# Side-chain edits in an antibody Fv designed against a CENP-V/GFA domain-containing protein

Target, a CENP-V/GFA domain-containing protein from Alphaproteobacteria: MKGSCACGQVQVETRGEPYRVGVCHCMTCRKAHGAPFNFYAVFPPEAVTVSGEVIAFASTEKVRRFSCRNCGAPIYSTYFREDEFYVHPGSFDEIGAFTPTYELWTKRREPWLPAFPTCVSQFPESRQKWTRREPE

Starting Fv: VH: QVQLVQSGAEVKKPGASVKVSCKASGYHFLSYDMNWVRQAPRQGLEWMGMIIPGDGKTRYAQKFKDRVTMTRDTSTSTVYMELSSLRSEDTAVYYCARVDVQTPILAAAYWGQGTLVTVSS VL: DIVMTQTPLSLSVTPGQPASISCRSSESLETEYGASSLYWYLHKPGQPPQLLIYLSKRRVSGVPDRFSGSGSGTDFTLKISRVEAEDVGVYYCMQVGLEADTFGGGTKVEIK

The two are predicted to dock like this:
């Protein structure tokens, strides 16, 4: 899957299937993306290639968010000491390639936004137990 | 192209302070963390602490917490490590090392040349 | 801070023979999502330390495949399947923590 930032200077490519695809409504995700939720797909590091210059922001104690140095578009995030890349399907050229299966922080969901029909798992806050791959 | 160039060797007396500089070039200074590691004669590597150049936040090993201060100057792409109340056991080579936070490696791949600090009476 | 204990303190190895280095941590290095925050470095005389293995098992690009890492929890091992002259140096394990990183005491590898 191929995509880019808004100005095209940062390119992102993924290979194979993600570990999981989710939505997060938490406040840090909302503020980082300027949107009422964050839509993300999680990949092993060897499945993601990023070219072009990105800058880091330490969003929380454990989360680093990377954006294009030129246009500021969010590209990916990492979680401290985990071998996972969190990419954002909004950067990809193809629409409909990724389907979310779970929602986090649903207590922050906008009142007008219904639950996503494909999200069979919904959590008021974060999950207490994580599975690398979500059940179908 | 990534280069970390440290300040020169220093000789200090017990009780003094030392400030070692590490000038970075060849990469975006604010996007990578910097570690400080030392090695005393005939001893192993010892992690002292780290600094996030983007916001200046630091973490220090417990052993050094009361004596070490790490800072940076973003205009010159330089980090500093200052160690106060020096003792003879602080005689060591001090290294800065860039952490690759943009990948899950999270380990130092680029190291400065080292700065020998000798503490003697 | 997490204490890292390496054994042995030194190894004297005939070229072509295997070597094994153990590293034990004072608490689990398992991360929230099941990785192990354990790293292996080689420090050769006159050179800066070189990262060999990250996250317990993953070999850094360009590191020969005779180096392998294993282990989880508190017990970790670096293996060299066939030691070569260029492998001489001091090997360190290191943990990366939220509060502090910690090196092991080191294992010196020499050629007989």
């Amino acid at each position: 899957m191929k995509g880019s930032c808004a100005c095209g200077q940062v390119q992102v490519e993924t290979r194979g299937e993600p570990y999981r695809v989710g939505v997060c409504h938490c406040m840090t995700c909302r503020k980082a993306h300027g949107a009422p939720f964050n839509f993300y797909a999680v990949f092993p590091p060897e499945a993601v290639t990023v070219s072009g210059e990105v800058i880091a922001f330490a969003s929380t104690e454990k989360v680093r968010r990377f954006s294009c140095r030129n246009c500021g578009a969010p590209i990916y995030s990492t979680y401290f000491r985990e071998d996972e890349f969190y990419v954002h399907p909004g950067s990809f050229d193809e629409i409909g390639a990724f389907t979310p299966t779970y929602e986090l922080w649903t207590k922050r969901r906008e009142p007008w936004l219904p639950a996503f029909p494909t999200c069979v798992s919904q959590f008021p806050e974060s999950r207490q137990k994580w599975t690398r791959r979500e059940p179908e | 192209q990534v280069q970390l160039v440290q300040s020169g060797a220093e000789v200090k007396k017990p009780g003094a302070s030392v400030k070692v500089s590490c000038k970075a070039s060849g990469y975006h200074f604010l996007s990578y963390d910097m570690n400080w590691v030392r090695q005393a004669p005939r001893q192993g590597l010892e992690w002292m602490g780290m600094i996030i150049p983007g916001d200046g936040k630091t973490r220090y090993a417990q052993k050094f917490k009361d004596r070490v201060t790490m800072t940076r100057d973003t205009s010159t792409s330089t980090v500093y490590m200052e160690l106060s109340s020096l003792r003879s056991e602080d005689t060591a080579v001090y290294y800065c090392a860039r952490v690759d936070v943009q990948t899950p490696i999270l380990a130092a791949a680029y190291w400065g040349q080292g700065t020998l600090v000798t503490v003697s009476s | 801070d997490i204490v890292m204990t390496q054994t042995p303190l030194s190894l004297s190895v005939t070229p072509g023979q295997p070597a094994s280095i153990s590293c034990r941590s004072s608490e689990s290095l398992e991360t929230e999502y099941g990785a192990s925050s354990l790293y292996w470095y080689l420090h050769k005389p006159g050179q800066p330390p070189q990262l060999l293995i990250y996250l317990s098992k993953r070999r850094v690009s360009g590191v020969p495949d005779r180096f392998s890492g294993s282990g989880s929890g508190t017990d970790f091992t670096l293996k060299i399947s066939r030691v070569e002259a260029e492998d001489v140096g001091v090997y360190y394990c290191m943990q990366v923590g939220l509060e502090a990183d910690t090196f092991g005491g080191g294992t010196k590898v020499e050629i007989k």

The site centred on target residues Y76 to Y86, where a loop presents F80, R81 and the acidic run E82, D83 and E84 between strands. P45 and E46 contributed from a helix, and K62, R64 and F66 from another loop and strand. The starting Fv engaged this surface mainly through CDR-H3 and the VL CDRs.

All structures and outcomes described here were computed, and none was measured. Binder residues are prefixed VH or VL, and unprefixed residues belong to the target. Numbering is sequential along each chain.

## 1. VL T31D + VL V96D

In the VL T31D + VL V96D variant, the predicted interaction with the target was greatly weakened, and the starting design remained the running best. VL T31 had lain against R81 and hydrogen-bonded to E82, while VL V96 had contacted F80 and R81. The variant could not be placed reliably on the target. A carboxylate beside E82 or against the F80 ring may have been unfavorable, but the edits were not separated.

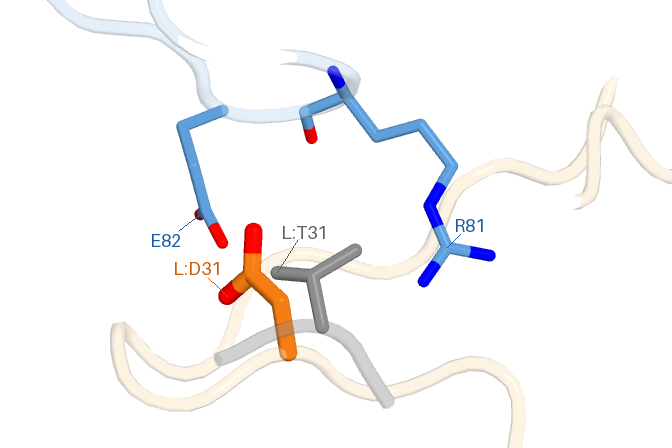
VL T31D, overlaid on the earlier pose, with the old side chain in gray, the new one in orange, and target R81 and E82 in blue. The close-ups each come from a single predicted structure, whose polar contacts are dashed; a bond that most other predictions lack is treated as absent in the text.

## 2. VL G97S

The VL G97S variant was predicted to associate more readily than the running best, and the edit was carried forward. Glycine and serine alike only grazed F80 and R81 from CDR-L3, and VL Y33 lost its packing against Y79. The contacts did not explain the gain, although serine may have restricted the flexibility of the loop.

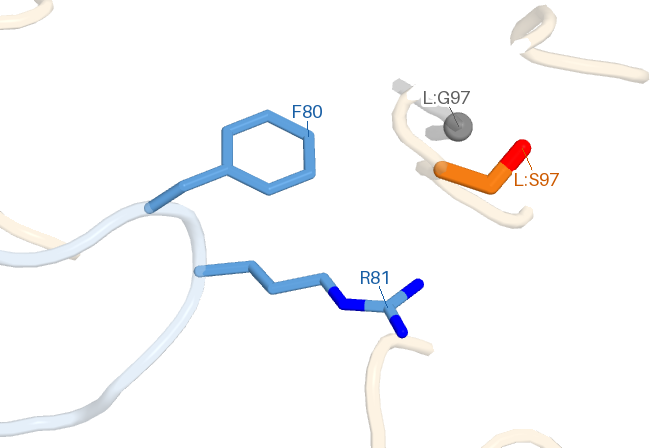
VL G97S beside target F80 and R81.

## 3. VH P104R

Following VH P104R, the target was expected to be bound far worse than by the running best, and the edit was discarded. The CDR-H3 proline had rested against P45, E82, D83 and F85, whereas no dependable binding geometry emerged with arginine. Despite the acidic neighbors, this position probably suited a compact residue that constrains the backbone.

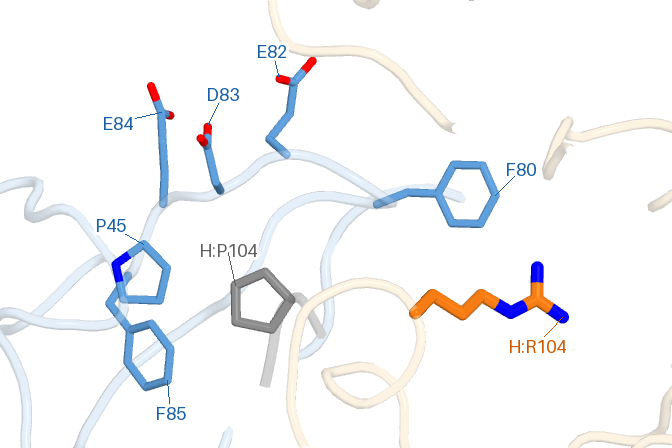
VH P104R, overlaid on the earlier pose, among target P45, E82, D83 and F85.

## 4. VH L106Y

The sequence containing VH L106Y bound the target far more tightly in the model and became the running best. Leucine at this CDR-H3 position had reached only R81. Tyrosine lay against Y79, F80 and R81 and hydrogen-bonded to T78, suggesting that a broad ring with a polar tip matched this surface. Nearby, T78 gained a hydrogen bond with the VH V101 backbone and contact with VH P104, while VH T103 lost contact with F85 and VH P104 with D83.

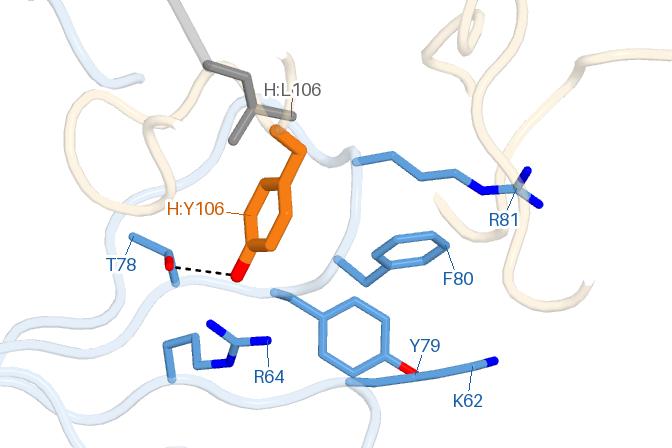
VH L106Y with target T78, Y79, F80 and R81.

## 5. VL S37G

In the VL S37G variant, the computed interaction was weakened, so serine was retained. This CDR-L1 residue had both hydrogen-bonded to R81 and packed against it, whereas glycine scarcely reached it. New packing between VL V96 and R81 apparently did not make up for the missing hydroxyl.

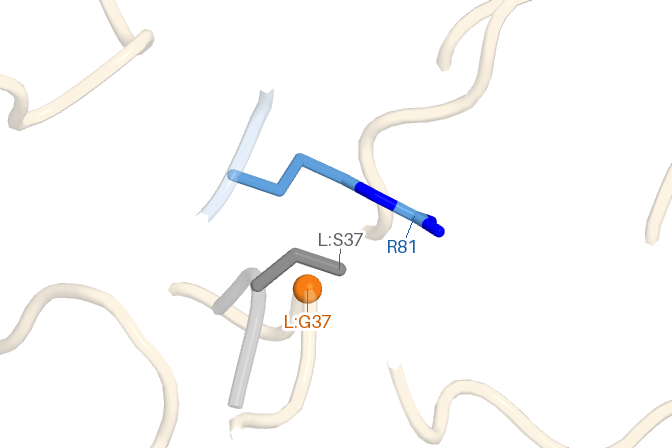
VL S37G next to target R81.

## 6. VH Q102I

The VH Q102I variant was predicted to associate less readily than the running best and was set aside. Isoleucine kept this CDR-H3 position's packing against F66 and its backbone hydrogen bond to Y76. However, VH V101 lost contact with R64, and T78 lost its hydrogen bonds with VH V101 and VH Y106, the latter bonding instead to the backbone of Y79 and E82. The β-branched side chain may have shifted the loop.

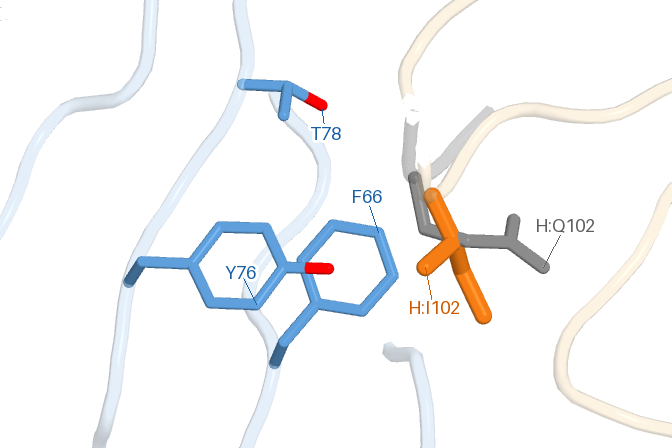
VH Q102I with target F66, Y76 and T78.

## 7. VH Y106N + VL R58H

Following VH Y106N + VL R58H, the target was expected to be bound worse than by the running best, and neither edit was kept. Asparagine made no persistent contact where tyrosine had spanned T78 to R81. In CDR-L2, histidine touched P45 and hydrogen-bonded to D83, but lacked the salt bridges that arginine had formed with E46 and D83. Either loss could have contributed.

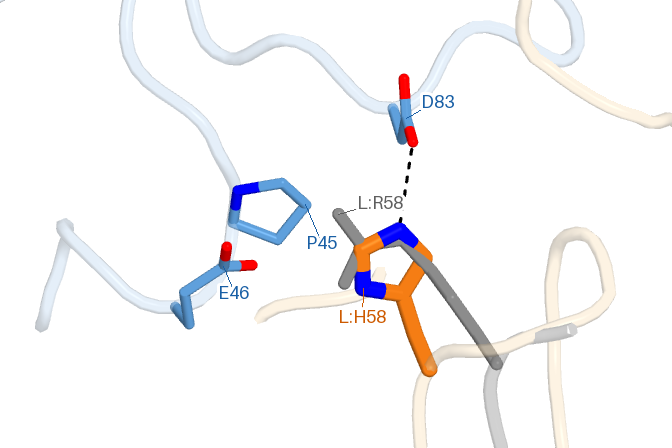
VL R58H facing target P45, E46 and D83.

## 8. VL Y33R

The sequence containing VL Y33R bound the target with roughly unchanged tightness in the model, leaving the running best in place. Like tyrosine, arginine at this CDR-L1 position packed against Y79, E82, E84 and W130. It added a salt bridge with E84, but brought positive charge close to R20 and lost a backbone hydrogen bond to R132. These effects may have cancelled.

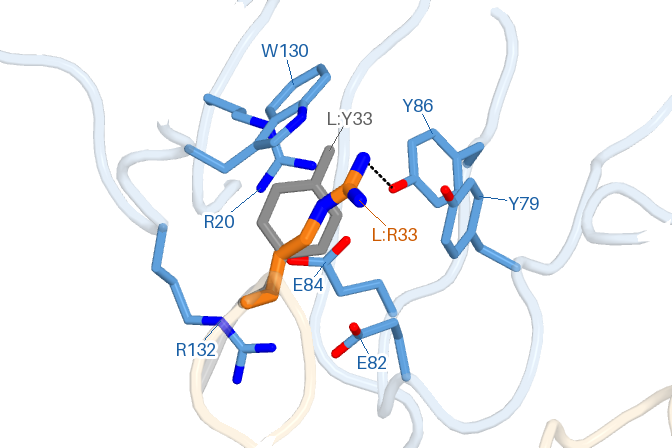
VL Y33R among target R20, Y79, E82, E84, W130 and R132.

## 9. VH D55N

In the VH D55N variant, the predicted interaction was strengthened, and the edit was adopted. This CDR-H2 residue only brushed A58 before and after its charge was removed, so its own contacts offered no explanation. Elsewhere, VH Y106 gained packing against R64 and T78 and a hydrogen bond to the T78 backbone, while VH Q102 lost its backbone bond to Y76. The benefit may have been indirect.

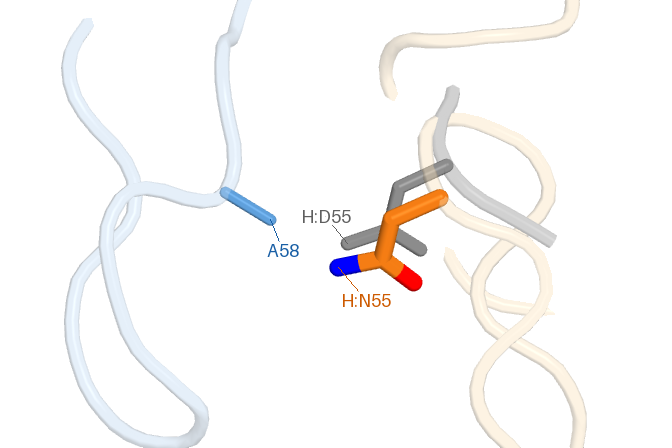
VH D55N near target A58.

## 10. VH Q102E + VL Y33R

The VH Q102E + VL Y33R variant was predicted to associate more readily than the running best, and both edits were carried forward. VH E102 stayed against F66 and restored the backbone hydrogen bond to Y76. VL R33, although again close to R20, formed a salt bridge with E84 and a hydrogen bond to Y86. The neutral result of variant 8 hinted at a role for the glutamate or the combination, but the background had since changed and VH Q102E was not tested alone.

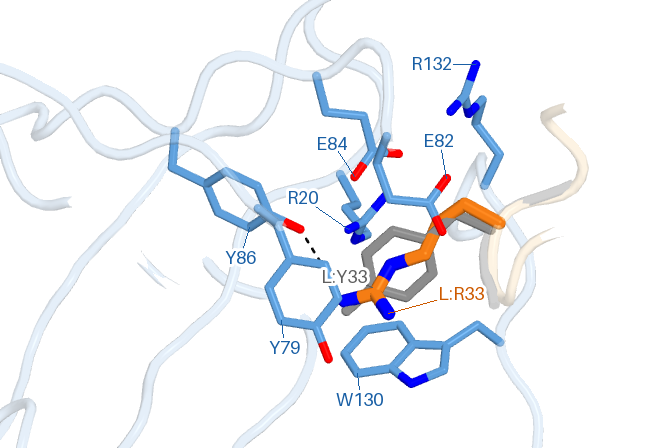
VL Y33R with target R20, E82, E84, Y86 and W130.

## 11. VL R58H

Following VL R58H alone, the target was expected to be bound far worse than by the running best, so arginine was retained. Histidine again contacted P45 and D83 without replacing the salt bridges to E46 and D83. Being shorter and mostly uncharged, it was probably a poor partner for these acids. The salt bridge from VL R33 to E84 and the hydrogen bond from VL E32 to Y79 also disappeared.

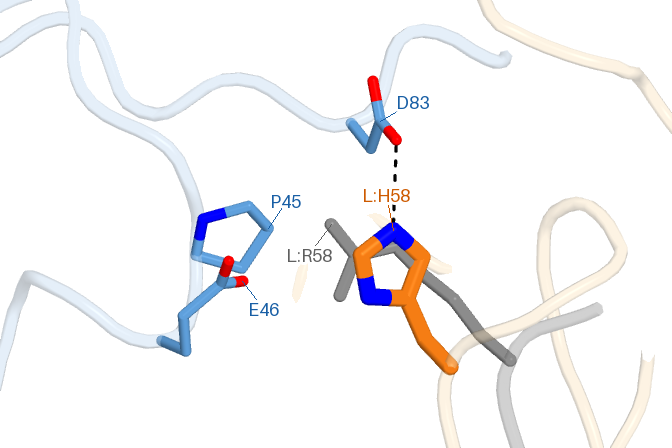
VL R58H beside target P45, E46 and D83.

## 12. VH E102I

The sequence containing VH E102I bound the target more loosely in the model and was not kept. Isoleucine still touched F66, but the backbone hydrogen bond to Y76 was lost, as was the contact of VH Y32 with F66. Together with variant 6, this suggested that a flexible polar side chain suited the position better than a β-branched hydrophobic one, even beside an aromatic ring.

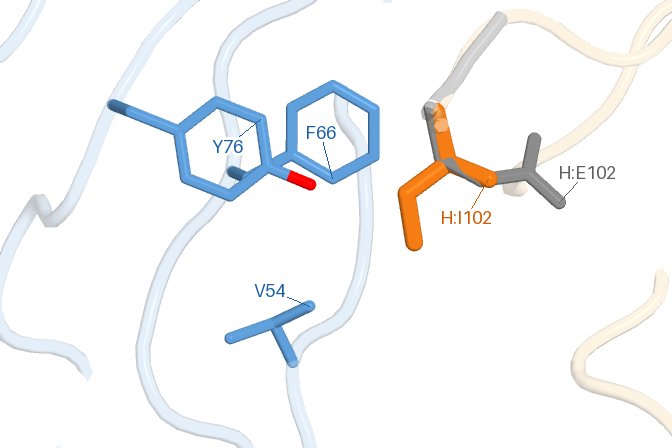
VH E102I with target V54, F66 and Y76.

## 13. VH Y32W + VL R58P

In the VH Y32W + VL R58P variant, the computed interaction was weakened, and the running best was unchanged. In CDR-H1, tyrosine had rested against F66, whereas the larger tryptophan only skimmed V54 and F66. VL P58 made no lasting contact, leaving E46 and D83 without their arginine partner, and VL S37 lost its hydrogen bond to R81. The cost could not be apportioned between the edits.

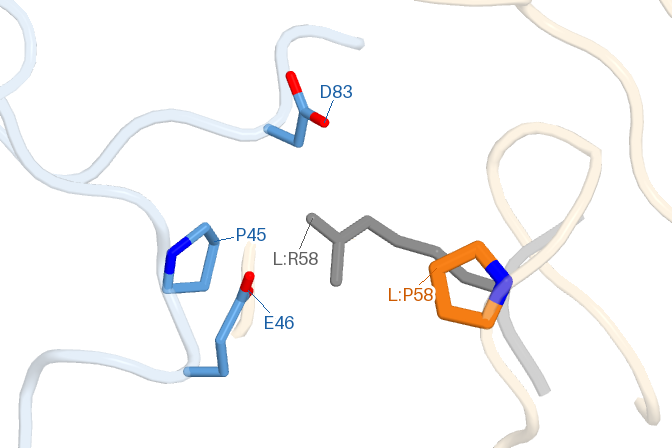
VL R58P with target P45, E46 and D83.

## 14. VH Y106A

The VH Y106A variant was predicted to associate far less readily than the running best and was discarded. Alanine still touched F80 and R81, but gave up the packing against R64, T78 and Y79 and all hydrogen bonding to T78. VH V101 also lost its contacts with R64 and T78, and VH E102 its packing against F66. The tyrosine therefore appeared to support neighboring CDR-H3 contacts as well as making its own.

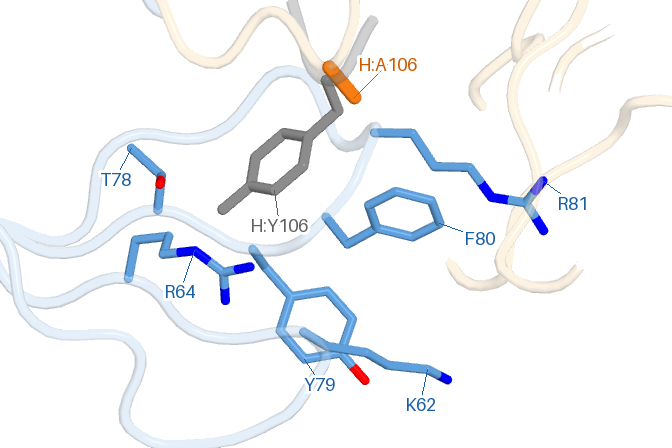
VH Y106A among target R64, T78, Y79, F80 and R81.

## 15. VH T103R + VL R58Y

Following VH T103R + VL R58Y, the target was expected to be bound worse than by the running best, and neither edit was adopted. In CDR-H3, arginine remained at the fringe of P45 and F85, as threonine had. VL Y58 packed against D83 and hydrogen-bonded to it, but formed no salt bridge. Hydrogen bonds from VH E102 to Y76 and from VL E32 to Y79 were also lost. Removal of the VL R58 charge was a plausible cause, although VH T103R could not be excluded.

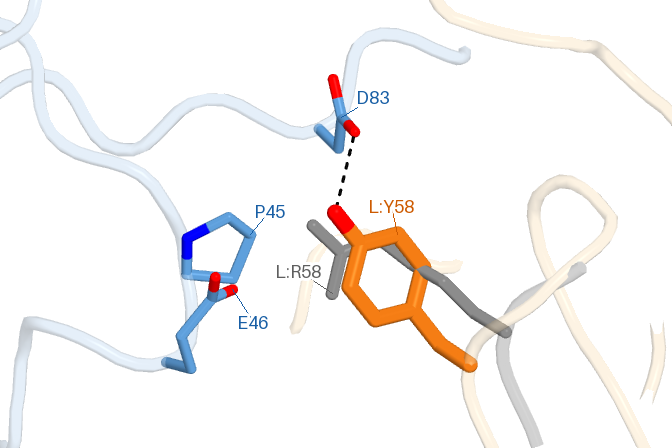
VL R58Y facing target P45, E46 and D83.

## The best design and what the predictions favored

The overall best was variant 10, carrying VH D55N + VH Q102E + VH L106Y + VL Y33R + VL G97S. It was predicted to bind far better than the starting design, and its interface was modelled with confidence.

Final Fv: VH: QVQLVQSGAEVKKPGASVKVSCKASGYHFLSYDMNWVRQAPRQGLEWMGMIIPGNGKTRYAQKFKDRVTMTRDTSTSTVYMELSSLRSEDTAVYYCARVDVETPIYAAAYWGQGTLVTVSS VL: DIVMTQTPLSLSVTPGQPASISCRSSESLETERGASSLYWYLHKPGQPPQLLIYLSKRRVSGVPDRFSGSGSGTDFTLKISRVEAEDVGVYYCMQVSLEADTFGGGTKVEIK

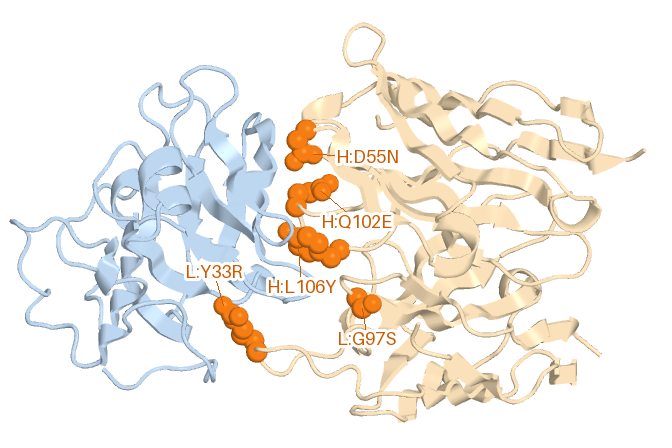
The final complex, with the target in pale blue, the binder in pale orange, and side chains that differ from the start as orange spheres.

The predictions most clearly favored a large aromatic side chain with a hydroxyl, as in VH Y106, across T78 to R81, and a long cationic one, as in VL R58, bridging E46 and D83. They also favored the compact VH P104 against P45 and F85, the small hydroxyl side chain of VL S37 at R81, and glutamate or glutamine at VH position 102 beside F66. VL position 33 accepted either tyrosine or arginine. At the margins, VL S97 and VH N55 were preferred despite little direct contact.

The changes to avoid, by these predictions, were shrinking VH Y106 or VL S37, removing the charge of VL R58, and placing arginine at VH position 104 or isoleucine at VH position 102. Aspartates introduced together at VL positions 31 and 96 were also strongly disfavored, even with the positively charged R81 nearby.